# Designing a minibinder against a TrbM/KikA/MpfK family protein

The target is a TrbM/KikA/MpfK family conjugal transfer protein from Enterobacteriaceae.

Target sequence, possibly a single domain: PCKTLACMVAKSGGEFGSVGDSDCSGSIADFFNIGKKNKHGFLPKHTADARKEFLRECSGAEQNTAAVSRVISMFGRIRKD

Starting binder sequence: QSQQEQEEENLQIIIKVIKLFLAMAASKSKKKKKKKAKKALKLMKQLPENNRQFLRNIAKHVLSN

A model of the two together, with the target as the first chain:
Amino acid sequence: PCKTLACMVAKSGGEFGSVGDSDCSGSIADFFNIGKKNKHGFLPKHTADARKEFLRECSGAEQNTAAVSRVISMFGRIRKD
Amino acid sequence: QSQQEQEEENLQIIIKVIKLFLAMAASKSKKKKKKKAKKALKLMKQLPENNRQFLRNIAKHVLSN
């Protein structure tokens, strides 16, 4: 979870030293592979909650809730097909 | 300056530091790694202790070899 948090925080900052697909592609995929849905389709709020809890497994994430909140605000509800 | 503006400014610094850590992990050059580490540490001095502890934990996981 800590590497995923790092990669997603870096992604949130745009192209400043972006890591592209090298060391972060698997970690980014782990984040976006978390998704919730029901009979009516994709559940953005539930997905964001699940992704937030995954990132919170990184020890120390609670010391910077702003970083987690930024990632979830930008990417938490996004469905990557 | 409001507390909210300071927190956002700190967050931008955190993003820069994390990008440096990831670039260090990807680099094969000891000289480039050292230069990036020096820059990251300089930026971290601008942050309060809770942010620095967070970044030290991130570095531990990202830079472990």

All structures and outcomes described here are computed predictions, with no laboratory measurement behind them.

## The helical binding face

The first mutant changes binder isoleucine 14 to threonine, isoleucine 18 to asparagine, lysine 19 to glutamate and histidine 61 to threonine, and is predicted to be a worse binder. Asn18 adds a hydrogen bond to the backbone of target Ala6, and Thr61 reaches target Lys3, but Glu19 loses the lysine's contact with target Gly13. Greater polarity beside target Ala6 and Val9 may be costly, although no single mutation can be blamed. The starting design remains the template, the best design so far and the parent of the next mutant.

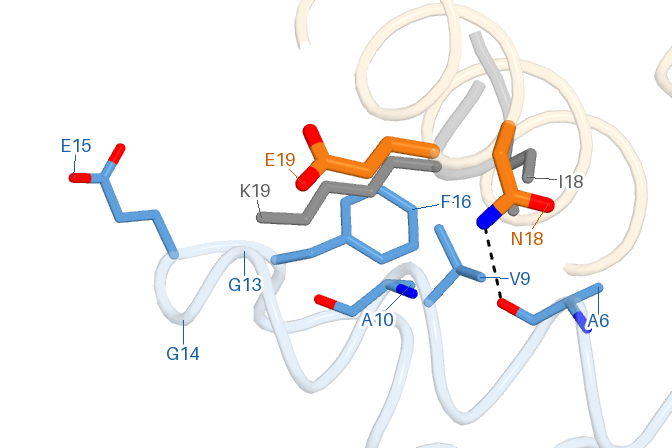
Binder lysine 19 to glutamate and isoleucine 18 to asparagine, with old side chains gray, new ones orange, and target residues including Ala6, Val9, Ala10 and Gly13 blue. Here and below, any dashes link polar atoms that lie close in one sampled model; the text counts only contacts that most of the models share.

With isoleucine 15 changed to glycine, the binder is expected to grip the target less tightly. Ile15, on the first helix, rests against target Arg70, whereas glycine only grazes target Val9 and Ala10. Lost packing is a likely cause, and glycine may also destabilize the helix.

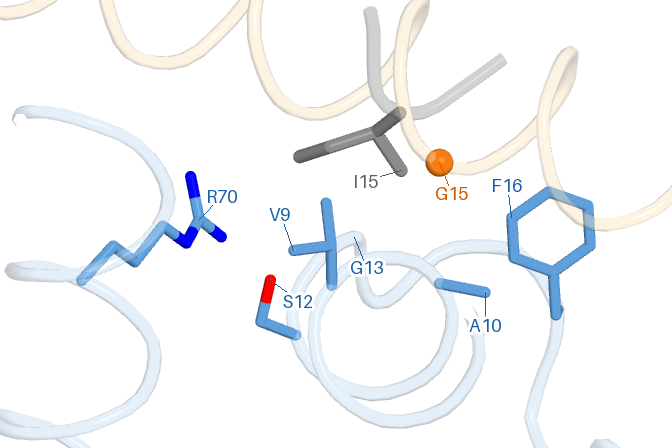
Binder isoleucine 15 to glycine, with target Val9, Ala10, Gly13 and Arg70.

Modelled binding improves when lysine 19 to arginine, alanine 37 to methionine, asparagine 57 to methionine and lysine 60 to arginine are combined. Arg19 keeps the lysine's contacts and adds a hydrogen bond to the backbone of target Ala10. On the third helix, Met57 trades a hydrogen bond to the backbone of target Ser59 for packing against target Cys2, Cys58 and Gly60. Met37 and Arg60 make no lasting contact, so positions 19 and 57 are the likelier contributors, though this mutant cannot separate them. All four mutations enter the template.

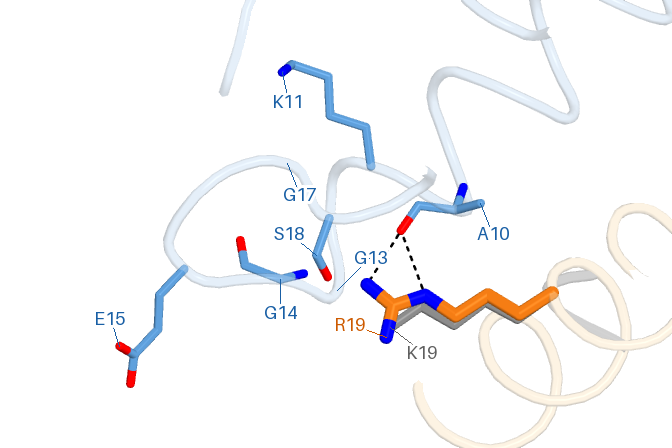
Binder lysine 19 to arginine, with target Ala10, Gly13, Gly14 and Glu15.

Mutating arginine 19 to histidine gives a poorer predicted binder. Histidine retains the hydrogen bond and packing with target Ala10 but loses target Gly13, which suggests that reaching this loop takes a longer side chain.

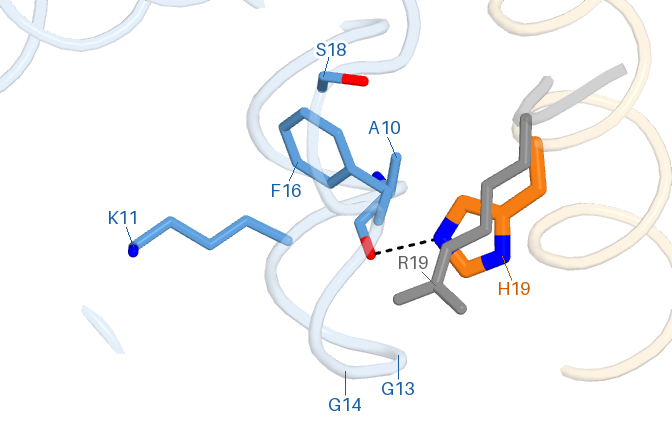
Binder arginine 19 to histidine, with target Ala10, Gly13, Gly14 and Phe16.

The isoleucine 15 to arginine form is predicted to hold the target far less tightly. Ile15 packs against target Gly13 and Arg70 in the template. Arginine touches target Val9, Ala10 and Gly13, but brings its positive charge close to that of Arg70. Repulsion plausibly unsettles the wider interface, since binder Arg19 loses target Gly13 and binder Phe54 loses target Ala67.

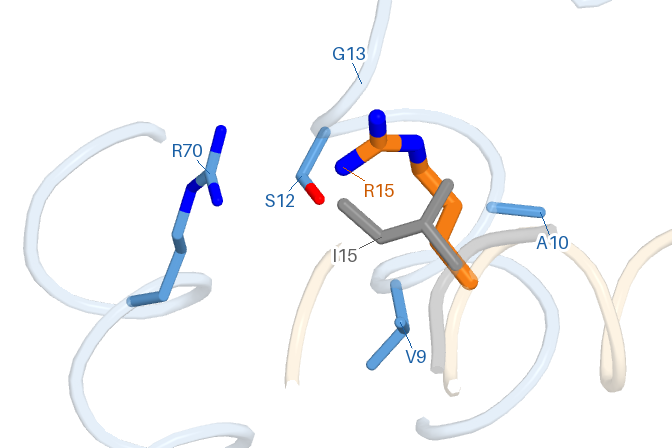
Binder isoleucine 15 to arginine, with target Val9, Ala10, Gly13 and Arg70.

Computed binding is impaired by the combination of leucine 11 to phenylalanine, isoleucine 18 to valine, phenylalanine 54 to methionine and methionine 57 to alanine. Phe11 exchanges target Ala66 for Ser12 and Arg70, while Val18 keeps the isoleucine's partners. Met54 loses target Leu5, Asn64 and a backbone hydrogen bond to target Gln63, and Ala57 retains only target Gly60. Thinner packing along the third helix could explain the decline, but the four effects are entangled.

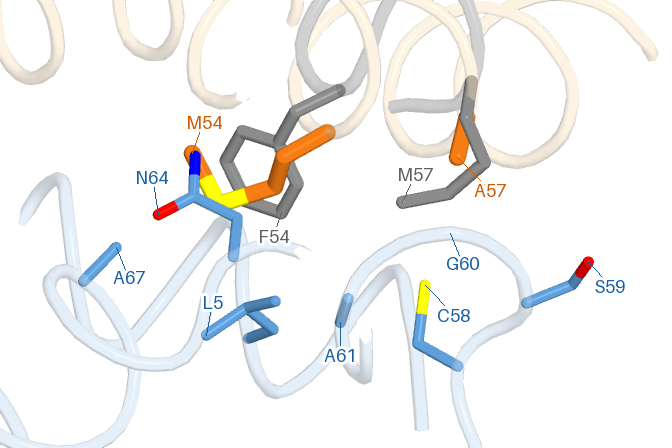
Binder phenylalanine 54 to methionine and methionine 57 to alanine, with target Leu5, Cys58, Gly60, Asn64 and Ala67.

## In and around the hydrophobic centre

Changing isoleucine 14 to valine yields what is expected to be a better binder. Isoleucine only brushes target Val9 and Asn64, and valine brushes Asn64 alone, while binder Phe54 gains packing against target Gln63. The smaller residue may let its neighbours settle, although such modest shifts explain little. Val14 joins the template.

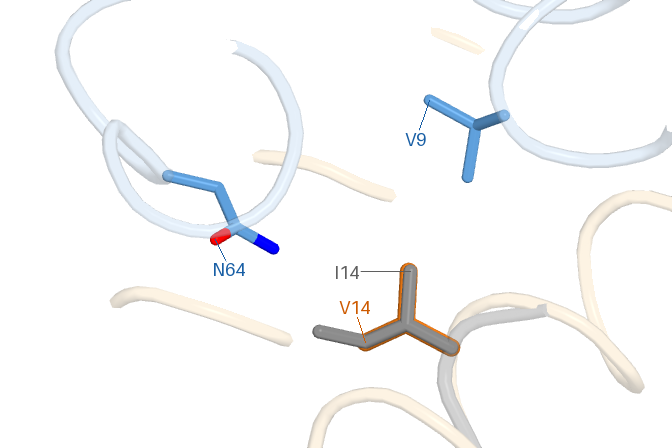
Binder isoleucine 14 to valine, with target Val9 and Asn64.

The isoleucine 15 to leucine form has a much weaker predicted grip. Leucine lies against target Val9 instead of Gly13 and Arg70, and a hydrogen bond from binder Arg19 moves from the backbone of target Gly14 to that of Gly13. Because leucine and isoleucine are isomers, the result suggests that branching matters here, and that hydrophobic bulk alone is insufficient.

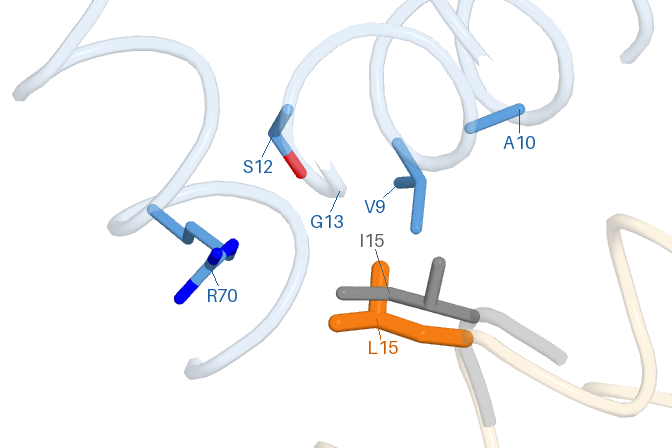
Binder isoleucine 15 to leucine, with target Val9, Gly13 and Arg70.

For phenylalanine 54 to isoleucine, the prediction is severely impaired binding. Phenylalanine spans target Leu5, Ala61, Gln63, Asn64 and Ala67, whereas isoleucine meets only Gly60 and Asn64 and lacks the backbone hydrogen bond to Gln63. Binder Met57 and Ile58 also lose contacts. The broad aromatic ring probably seats the third helix in a way that a compact, branched side chain cannot.

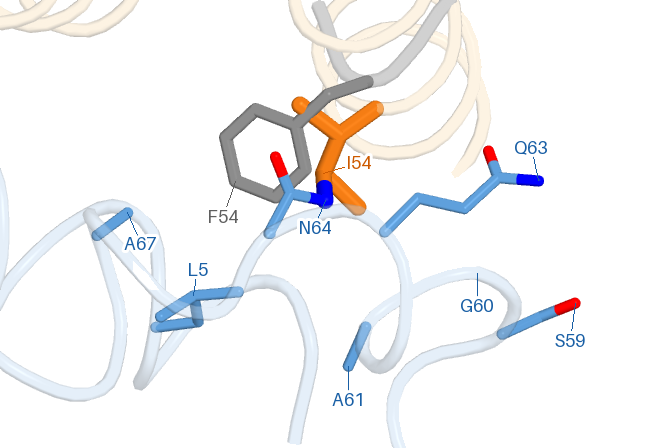
Binder phenylalanine 54 to isoleucine, with target Leu5, Gly60, Ala61, Gln63, Asn64 and Ala67.

## The flanks and outer surface

Glutamate 5 to glutamine is probably a neutral change for predicted binding. Neither residue has a steady partner on the target, so removing the charge has little to disturb. The template keeps Glu5.

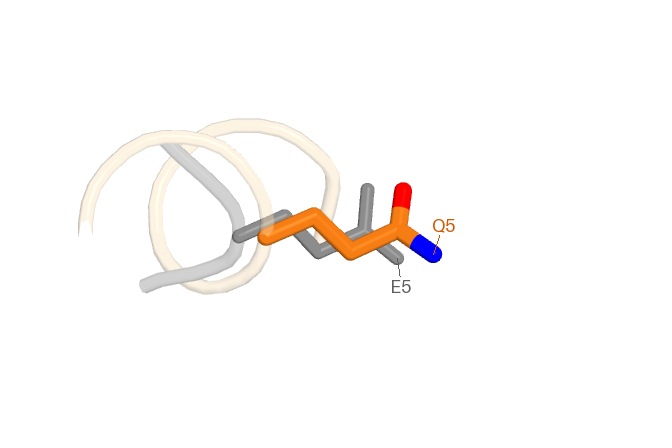
Binder glutamate 5 to glutamine, with no target residue near enough to draw.

With leucine 22 changed to lysine, the modelled binder grips far less tightly. Leucine sits against target Cys7, Phe16 and Cys24, of which lysine keeps only Cys24, and binder Phe54 loses its packing with target Gln63. This nonpolar patch presumably offers little compensation for stripping water from a charged amine.

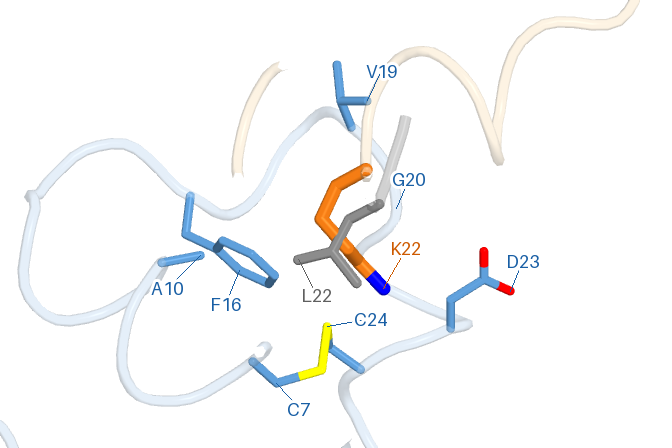
Binder leucine 22 to lysine, with target Cys7, Phe16 and Cys24.

The computed result for serine 64 to proline is improved binding. Neither residue, in the binder's terminal loop, makes persistent contact with the target, so the contacts do not explain the gain. Proline may restrain the end of the chain, but this is conjecture. Pro64 is carried into the template.

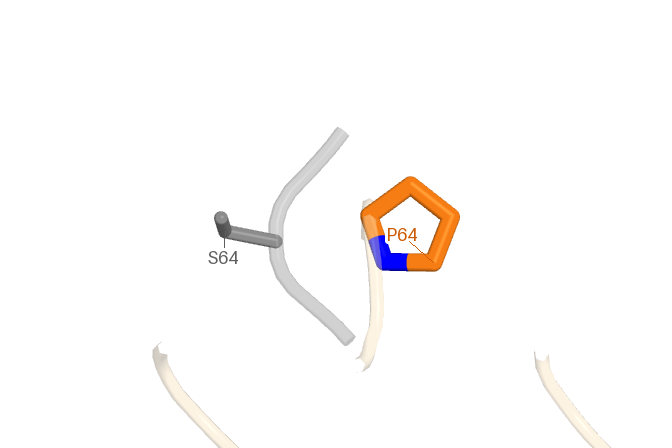
Binder serine 64 to proline, with no target residue within drawing range.

Glutamate 7 to alanine is predicted to be about neutral. This first-helix position engages the target steadily in neither form, and the mutation is not retained.

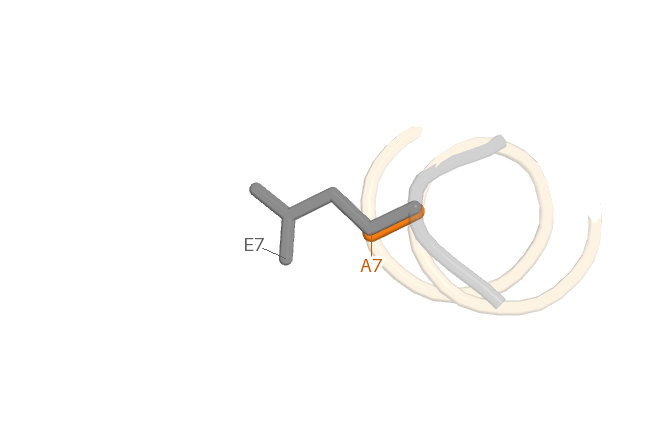
Binder glutamate 7 to alanine, with no target residue close enough to show.

The lysine 32 to arginine form is expected to grip about as tightly as the template. The exchange preserves a positive charge on the second helix, where neither residue has a stable target contact. Lys32 stays.

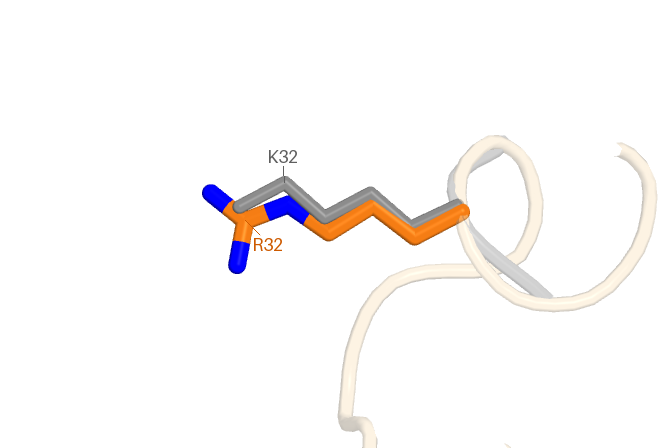
Binder lysine 32 to arginine, with the target too distant to appear.

Modelled binding is essentially unaltered by glutamate 8 to arginine. The mutation removes a salt bridge to target Arg70 and supplies no replacement. Binder Asn50 also loses its hydrogen bond to the backbone of target Gln63, and binder Phe54 its contact with target Ala61. These interactions appear dispensable here, the salt bridge perhaps because water competes for both charges. The template keeps Glu8.

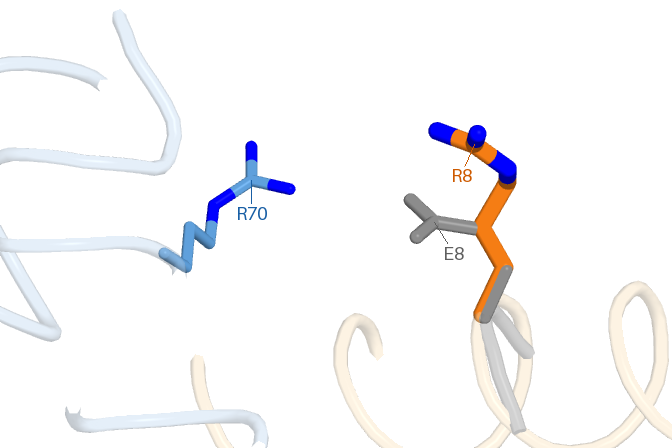
Binder glutamate 8 to arginine, with target Arg70.

Reverting methionine 57 to asparagine gives a worse predicted binder. Close packing against target Cys2, Cys58 and Gly60 gives way to glancing contact with those residues and Ser59. This isolates one of the four mutations adopted together, and suggests that a long, nonpolar side chain suits the surface around these cysteines. Met57 is retained.

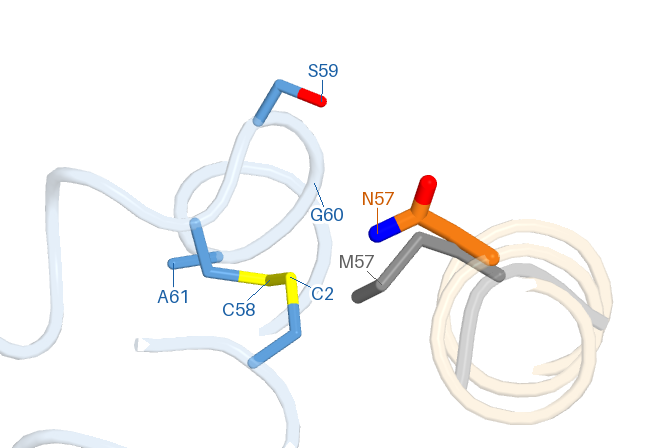
Binder methionine 57 to asparagine, with target Cys2, Cys58, Ser59 and Gly60.

## The assembled interface

The best design carries isoleucine 14 to valine, lysine 19 to arginine, alanine 37 to methionine, asparagine 57 to methionine, lysine 60 to arginine and serine 64 to proline. It is predicted to bind far better than the starting design, and its interface is modelled with confidence.

Final binder sequence: QSQQEQEEENLQIVIKVIRLFLAMAASKSKKKKKKKMKKALKLMKQLPENNRQFLRMIARHVLPN

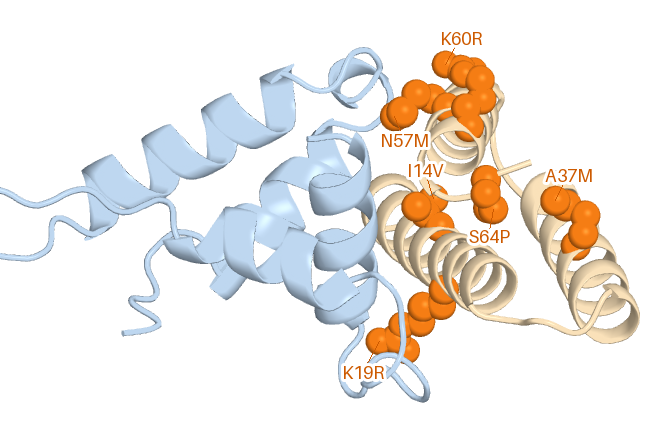
The final complex, with the target pale blue, the binder pale orange and side chains that differ from the start as orange spheres.

The predictions favor a largely nonpolar face formed by the binder's first and third helices. The strongest preferences are for isoleucine at position 15 against target Gly13 and Arg70, a hydrophobic leucine at 22 against target Cys7, Phe16 and Cys24, and an aromatic phenylalanine at 54 among target Leu5, Ala61, Asn64 and Ala67. They also favor long side chains at two positions: methionine at 57 over target Cys2 and Cys58, and arginine at 19, which in the final model hydrogen bonds to the backbone of target Ala10, Gly14 and Glu15. Binder Leu11, Ile18, Asn50, Ile58 and His61 add further contacts, though none is tested alone, and Val14 and Pro64 help for less evident reasons.

Charge changes at binder positions 5, 7 and 8 make little predicted difference. The changes to avoid, according to the predictions, are a positive charge at 15 or 22, removal or rebranching of the side chain at 15, and smaller replacements at 19, 54 and 57.